Target, the type II secretory pathway component PulF from Rhodobacterales: MTEEKKPKRPQQVFTLVIEVGRCAGDGLPKGATGAALMCYASGVDEAEAVRETVALLKTADMAPLDVSGYGTLEERLANGDEIDAEERALMQRALAENSVVVAQVTPFYD

Starting nanobody, numbered sequentially along the chain: QVQLQESGGGLVQAGGSLRLSCAASGNTIANYAMGWYRQAPGKEREFVAAIFISGRARYADSVKGRFTISRDNAKNTVYLQMNSLKPEDTAVYYCASIFQDYWGQGTQVTVSS

The two are predicted to dock like this:
């Protein structure tokens, strides 16, 4: 009997936008009530990238409240996004290390 | 490149309502987290509201229950419905993307007592 195996999809880098609340030890600034995060996450699809990002944030004592895909590198370029060399390097690092990079943190002060 | 243009500001009596619009051009903003900020004369710009890609919204405490942020992706537009306005809400209101540093030129809201 032969096992049918689907072709593996290549790894891509996904841009994710996350809302976090507060937990003790989360490293967010004093006085902030939460934050928005932009992350680059490697994955074969968005679902994998999201799962890996949520897992990482929880191990960092953060409280993810909402996670949404912002697109792959290819999709962002097709949308006309300007991706400068610094952002591109962070995305490449996430891809090369098969990892998650937290690129930007925007705290909220209610 | 995205351009943001606010509209709907003006003079309103305390207790009144206004609806601000933020029309985007140059690219879709459907995949952007978007926000409203405001700045009164002599004060630092402050956060008012944000809307995430999922539609989840977040508000500054000073406006909770009175303001509602929303988006219409078909019109490439973000809104801020402002109810029960107070003189303390007087400011220039800016539409912005949360991460991409796109900003509108602002629209003046003046609330008279």
């Amino acid at each position: 009997m032969t096992e049918e195996k689907k072709p593996k999809r290549p790894q891509q880098v996904f841009t994710l936008v996350i809302e976090v609340g507060r937990c003790a030890g989360d490293g967010l600034p004093k006085g902030a009530t939460g934050a928005a995060l932009m992350c680059y996450a490697s994955g074969v699809d968005e679902a994998e990238a999201v799962r890996e990002t949520v897992a990482l944030l929880k191990t960092a004592d953060m409280a993810p409240l909402d996670v949404s895909g912002y697109g792959t590198l290819e999709e962002r370029l097709a949308n006309g996004d300007e991706i400068d060399a610094e952002e591109r390097a962070l995305m490449q690092r996430a891809l090369a290390e098969n990892s998650v990079v937290v690129a930007q943190v925007t705290p909220f002060y209610d | 490149q995205v351009q943001l243009q606010e509209s709907g500001g003006g003079l309103v009596q305390a207790g009144g309502s206004l609806r601000l619009s933020c029309a985007a051009s140059g690219n879709t903003i459907a995949n952007y987290a978007m926000g409203w900020y405001r700045q009164a004369p002599g004060k630092e710009r402050e956060f008012v509201a944000a809307i995430f890609i999922s539609g989840r919204a977040r508000y500054a405490d000073s406006v909770k229950g009175r303001f509602t942020i929303s988006r219409d992706n078909a019109k490439n537009t973000v809104y801020l419905q402002m109810n029960s306005l107070k003189p303390e809400d007087t400011a220039v209101y800016y539409c912005a993307s949360i991460f991409q540093d796109y900003w509108g030129q602002g629209t003046q809201v003046t609330v008279s007592s």

Every structure described here, and every gain, loss or lack of change, was computed rather than measured.

## Mutant 1

With Tyr32 to Lys in CDR1 and Tyr59 to Arg in CDR2, the modelled interface improved over the starting design. Tyr59 had only grazed the target's Asp110. Arg59 formed a salt bridge with it, and its backbone hydrogen-bonded to the target's Tyr109 and Asp110. Lys32 still lay against the target's Tyr70 but lost the tyrosine's hydrogen bond to Asp81.

The nanobody also shifted, gaining backbone hydrogen bonds to the target's Tyr70 and Asp66 while losing some packing on Val17. The new charge pair is a plausible source of the gain, though the two mutations were not separated. Both were carried into the running best.

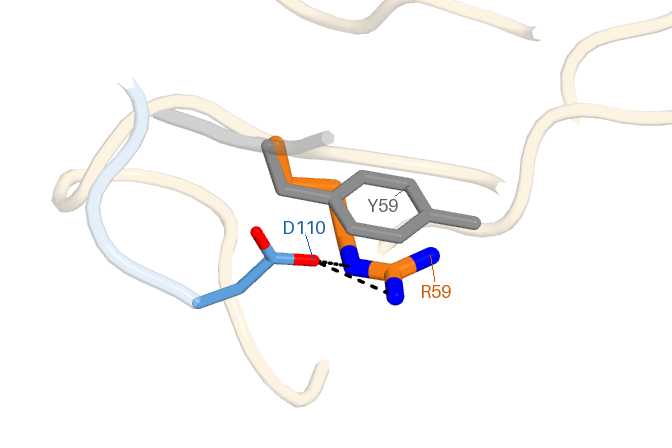
Tyr59 to Arg beside the target's Asp110, with the old binder laid onto the new pose, the old side chain gray, the new one orange and the target blue. Here and below, any dashes link polar atoms that lie close in one sampled model; the description keeps to bonds found in a majority of the models.

## Mutant 2

Phe52 to Tyr and Ser54 to Glu, both in CDR2, made the modelled interface deteriorate sharply, leaving no reliable placement for the nanobody. Phe52 had rested among the target's Glu19, Ala36, Asp66 and Phe108, and Ser54 had hydrogen-bonded to Asp66. A glutamate there could repel that aspartate, and the added hydroxyl at 52 may not fit. Neither mutation was kept.

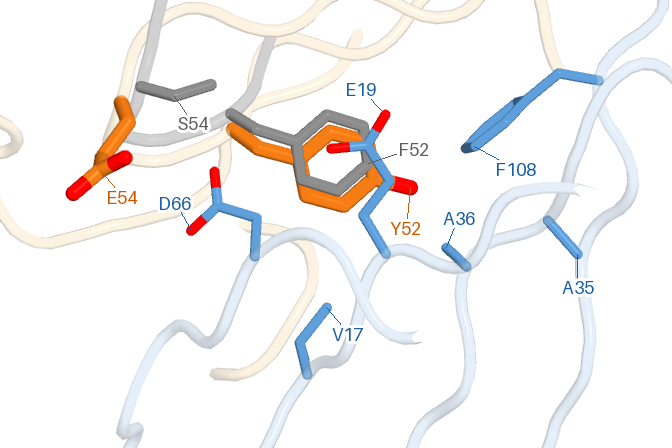
Phe52 to Tyr and Ser54 to Glu, laid onto the earlier pose, near the target's Glu19, Ala36, Asp66 and Phe108.

## Mutant 3

Phe52 to Tyr was next paired with Arg56 to Lys, also in CDR2, and the modelled interface again deteriorated greatly. No binding mode could be trusted. Arg56 had formed a salt bridge with the target's Glu19, and lysine keeps the charge but lacks the flat guanidinium group. The shared tyrosine cast suspicion on position 52 without clearing the lysine.

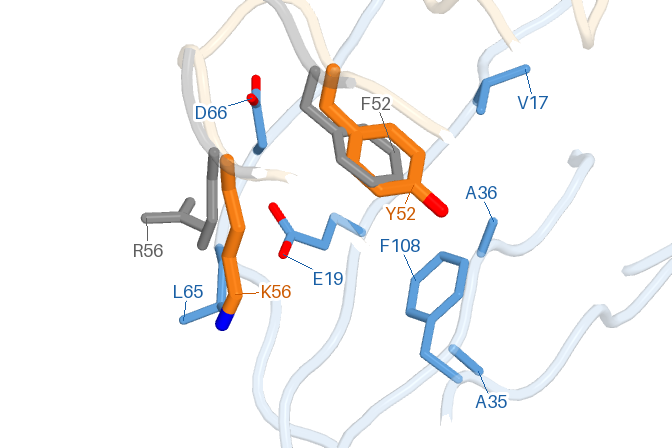
Phe52 to Tyr and Arg56 to Lys, laid onto the earlier pose, with the target's Glu19, Ala36, Leu65, Asp66 and Phe108.

## Mutant 4

Ile98 to Phe, alone in CDR3, caused a large deterioration of the modelled interface. The new ring reached the target's Val17, Ala36 and Thr106, but the backbone hydrogen bond from position 98 to the target's Tyr70 disappeared. So did the binder's Arg59 salt bridge to Asp110 and its Ile53 backbone bond to Asp66. The bulkier side chain probably gained hydrophobic contact at the cost of unseating polar contacts elsewhere.

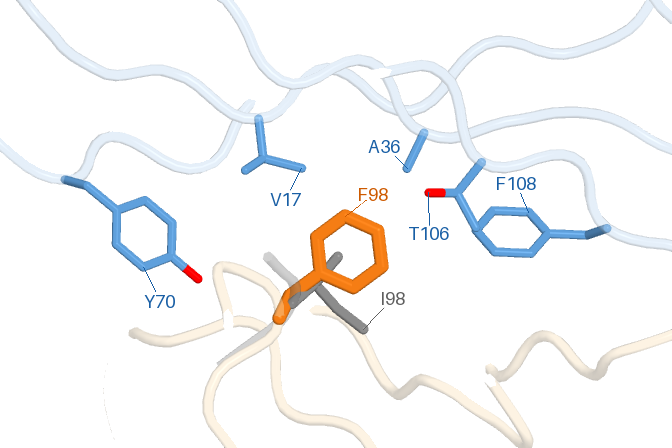
Ile98 to Phe among the target's Val17, Ala36, Tyr70, Thr106 and Phe108.

## Mutant 5

Under Asn31 to Ser in CDR1 and Phe52 to Thr, the modelled interface deteriorated severely and the docking became uncertain. Asn31 had been only marginally in contact with the target's Ser68 and Gly69. Position 52 therefore seemed the likelier cause, since a small, polar threonine cannot cover the surface a phenyl ring does.

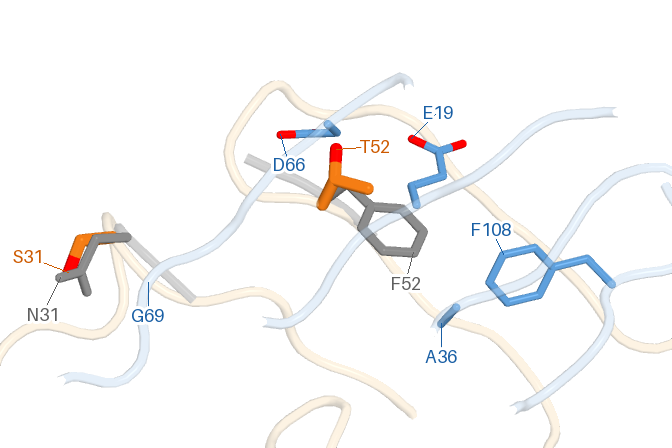
Phe52 to Thr and Asn31 to Ser, laid onto the earlier pose, with the target's Glu19, Ala36, Asp66, Gly69 and Phe108.

## Mutant 6

Lys32 to Thr with Phe52 to Ile made the modelled interface deteriorate markedly, with no dependable complex. Threonine has less reach than the lysine that lay along the target's Tyr70. Isoleucine kept position 52 hydrophobic but replaced a flat ring with a branched chain, so shape may matter there as well as hydrophobicity.

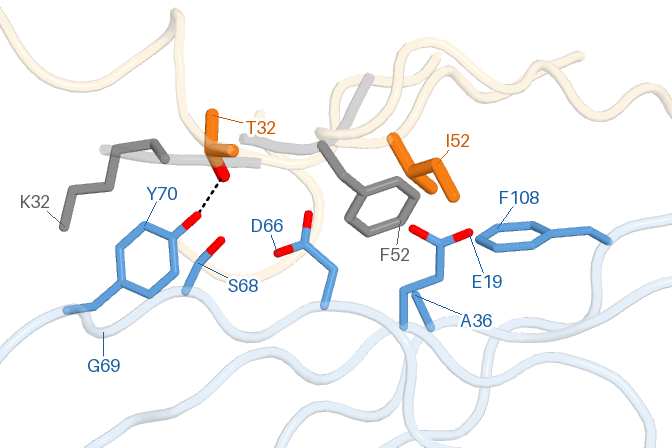
Phe52 to Ile and Lys32 to Thr near the target's Glu19, Ala36, Asp66, Tyr70 and Phe108.

## Mutant 7

Phe52 to Val and Arg56 to Lys together brought another steep deterioration, and the modelled interface could not be located with confidence. Both original residues had touched the target's Glu19. Valine would leave much of the ring's space empty, and lysine might hold the carboxylate less well. The running best remained mutant 1.

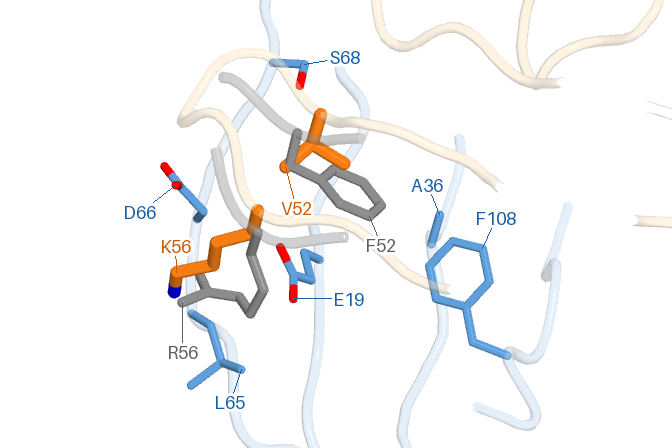
Phe52 to Val and Arg56 to Lys beside the target's Glu19, Ala36, Leu65, Asp66 and Phe108.

## Mutant 8

Ile53 to Arg, a single mutation in CDR2, improved the modelled interface greatly. Isoleucine had offered only a backbone hydrogen bond to the target's Asp66. Arginine kept it, added another to Ser68, lay against that serine and hydrogen-bonded to the backbone of Val67. The binder's Asn31 also gained a bond to the backbone of the target's Gly69, while some packing around Thr106, Tyr109 and Asp110 was lost.

No salt bridge appeared for Arg53. Its advantage probably came from a long side chain able to donate hydrogen bonds to this target strand, which isoleucine cannot do. This became the running best.

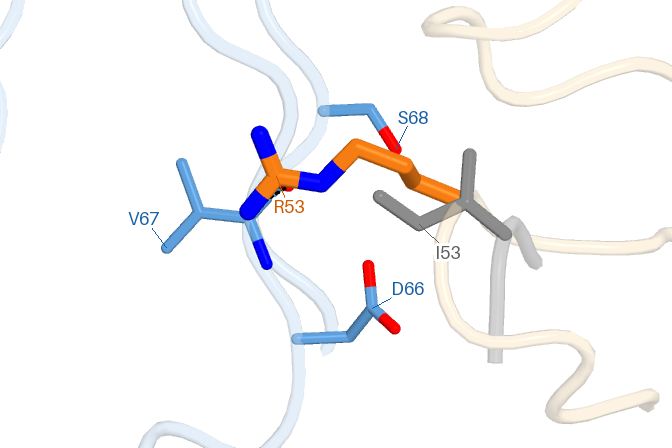
Ile53 to Arg along the target's Asp66, Val67 and Ser68.

## Mutant 9

Lys32 to Tyr restored the starting residue and left the modelled interface essentially unchanged. Either side chain lay against the target's Tyr70. The binder's Tyr102 gained hydrogen bonds to the target's Asn79 and Asp81, while Asn31 lost its bond to Gly69. This tolerance suggested that Arg59 had mattered more in mutant 1, although the background now differed. Lys32 stayed.

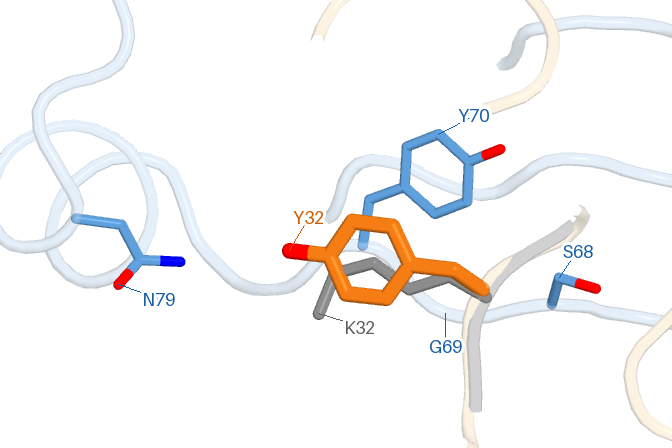
Lys32 to Tyr near the target's Ser68, Gly69, Tyr70 and Asn79.

## Mutant 10

After Phe52 to Pro and Arg59 to Ser, the modelled interface deteriorated heavily, and no convincing arrangement emerged. Proline removes the aromatic ring and constrains the CDR2 backbone. Arg59 had bonded to the target's Asp110 through its backbone, which serine could in principle still do, though without a complementary charge.

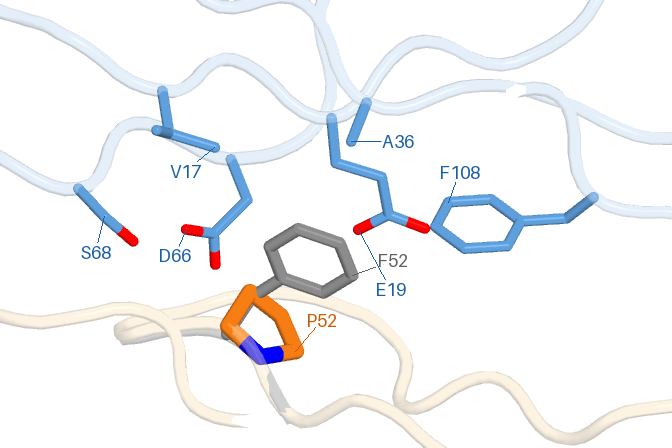
Phe52 to Pro, laid onto the earlier pose, among the target's Val17, Glu19, Ala36, Asp66 and Phe108.

## Mutant 11

Phe52 to Ser, on its own, made the modelled interface deteriorate drastically. The nanobody no longer had a credible position on the target. With no second mutation involved, this showed that replacing the ring could be enough. Serine presumably cannot span the gap between the target's Ala36 and Phe108 on the one hand and Glu19 and Asp66 on the other.

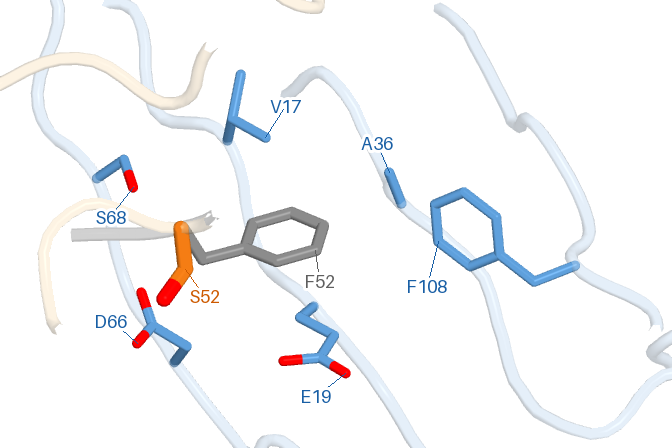
Phe52 to Ser, laid onto the earlier pose, with the target's Val17, Glu19, Ala36, Asp66 and Phe108.

## Mutant 12

The modelled interface improved with Asn31 to Arg and, in CDR3, Tyr102 to Lys. Asn31 had reached the backbone of the target's Gly69 with its side chain, whereas Arg31 bonded to it backbone to backbone. Position 102 remained peripheral, with lysine just brushing the target's Gly80 and Asp81. The binder's Ser97 and Phe99 gained packing against the target's Tyr70 and Val105, respectively.

Added positive charge may suit this acidic target, but neither new residue formed a salt bridge, and neither could be credited alone. Both entered the running best.

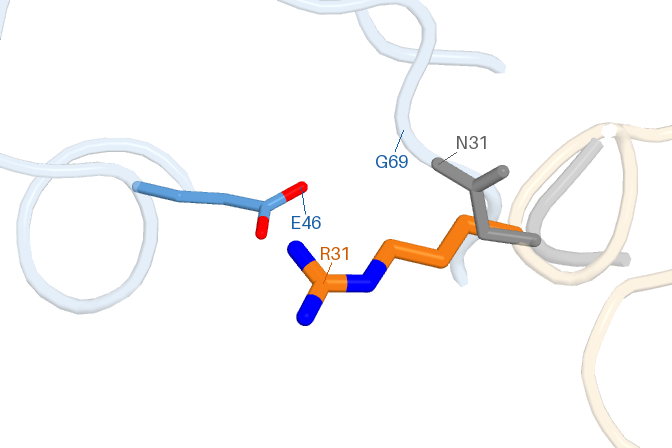
Asn31 to Arg near the target's Glu46 and Gly69.

## Mutant 13

When Arg31 to Tyr was introduced, the modelled interface deteriorated. The backbone bond to the target's Gly69 gave way to faint contact with Ser68 and Gly69, and the binder's distant Arg59 lost its salt bridge to Asp110. Tyrosine has the same backbone groups, so the side chain probably acted indirectly, by altering how the loop sat. Arg31 was retained.

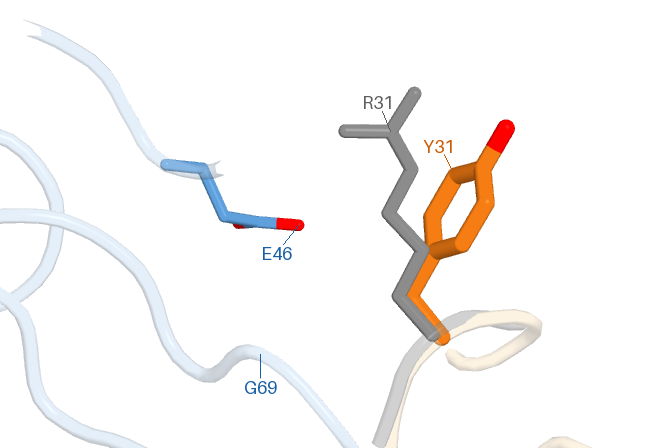
Arg31 to Tyr with the target's Glu46 and Gly69.

## Mutant 14

Ser54 to Pro with Arg59 to Ala led to a deterioration of the modelled interface. Proline has neither a hydroxyl nor a backbone NH, and position 54 lost its hydrogen bonds to the target's Asp66. Alanine gave up the salt bridge and backbone bond to Asp110. The nanobody shifted, pulling its N-terminus from the target's Asn79 and bringing its Lys32 near the like-charged Arg76. Either lost anchor could have contributed, and the mutant was set aside.

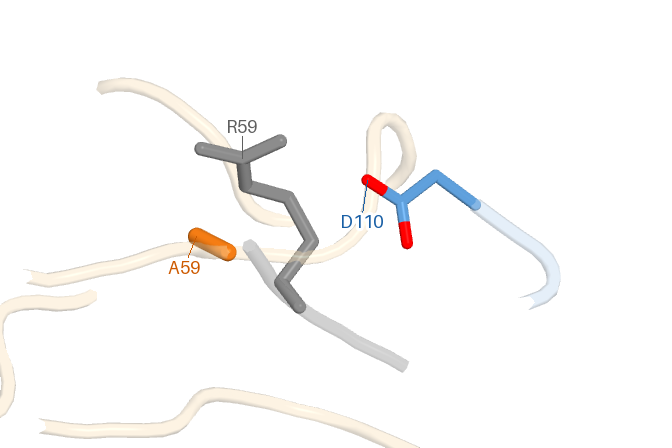
Arg59 to Ala beside the target's Asp110.

## Mutant 15

Phe52 to His and Arg58 to Ile, both in CDR2, made the modelled interface deteriorate so much that its geometry was unreliable. Arg58 had formed salt bridges with the target's Glu19 and Asp110, hydrogen-bonded to Thr33 and leaned on Phe108. Isoleucine can supply none of those polar interactions, while histidine is a smaller, more polar ring than phenylalanine. Either could explain the loss.

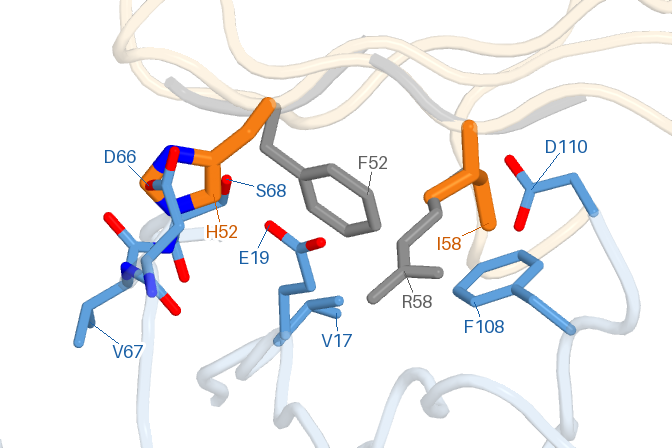
Arg58 to Ile and Phe52 to His, laid onto the earlier pose, with the target's Glu19, Asp66, Phe108 and Asp110.

## Mutant 16

Combining Phe52 to Tyr with Phe99 to Trp in CDR3 produced a major deterioration of the modelled interface, again without a trustworthy placement. Phe99 had occupied a largely hydrophobic patch formed by the target's Val17, Ala36, Leu37, Met38 and Gln104 to Thr106. Tryptophan may be too large for it, but every mutant carrying Tyr52 had fared this way, so its own effect remained unknown.

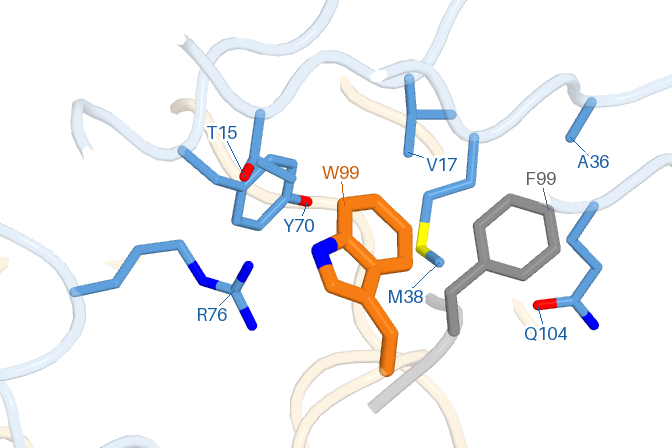
Phe99 to Trp among the target's Thr15, Val17, Ala36, Met38, Tyr70 and Gln104.

## Mutant 17

Arg56 to Tyr alone made the modelled interface deteriorate substantially. Tyrosine still touched the target's Glu19 but lost the salt bridge and the packing against Leu65 and Asp66. The binder's Gln1 and Val2 also lost contact with the target's Asn79. A neutral ring appeared to be a poor substitute for a long, positive side chain between these acidic residues.

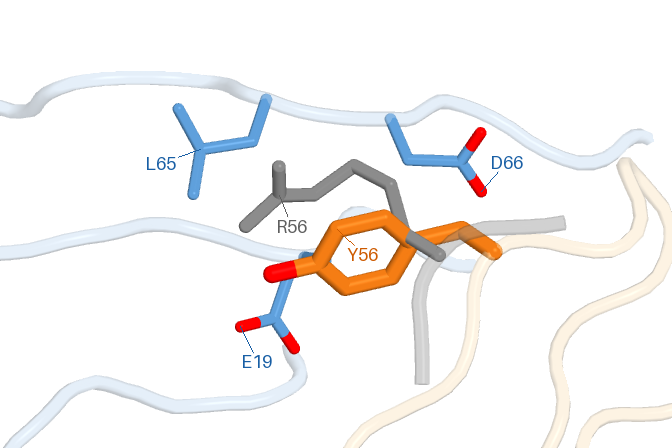
Arg56 to Tyr near the target's Glu19, Leu65 and Asp66.

## The resulting design

Mutant 12 was the best overall, carrying Asn31 to Arg, Tyr32 to Lys, Ile53 to Arg, Tyr59 to Arg and Tyr102 to Lys. Its modelled interface was confidently placed and greatly improved over the start.

Its sequence: QVQLQESGGGLVQAGGSLRLSCAASGNTIARKAMGWYRQAPGKEREFVAAIFRSGRARRADSVKGRFTISRDNAKNTVYLQMNSLKPEDTAVYYCASIFQDKWGQGTQVTVSS

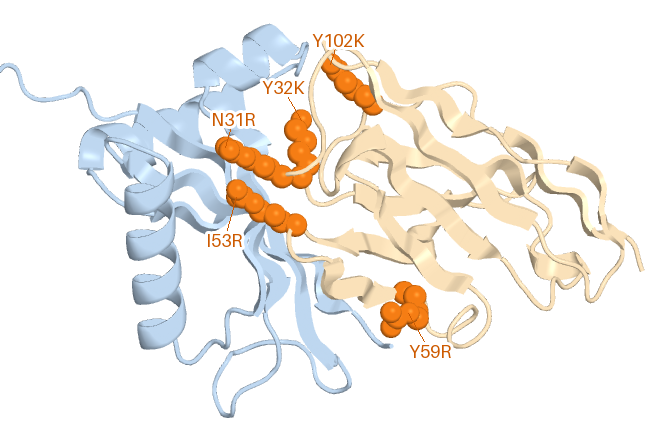
The whole final complex, with the target pale blue, the binder pale orange and the side chains that differ from the start as orange spheres.

## What the target wants

The predictions favor phenylalanine at binder position 52, against the target's Ala36 and Phe108. Every mutant that replaced it lost a reliable placement, although only serine was tried alone. Phe99 covers the neighboring hydrophobic patch and was never changed in isolation.

Around these rings, the predictions favor arginines at binder positions 56, 58 and 59, facing the target's Glu19 and Asp110, and a small hydrogen-bond donor such as Ser54 at its Asp66. Arg53, along the target's Asp66 to Ser68, gave the clearest single gain. Position 31 did better with arginine than tyrosine, while position 32 accepted lysine or tyrosine against the target's Tyr70.

They argue against aromatic replacements at binder positions 31, 56 and 98, and against trading the CDR2 salt bridges and backbone hydrogen bonds for extra hydrophobic contact.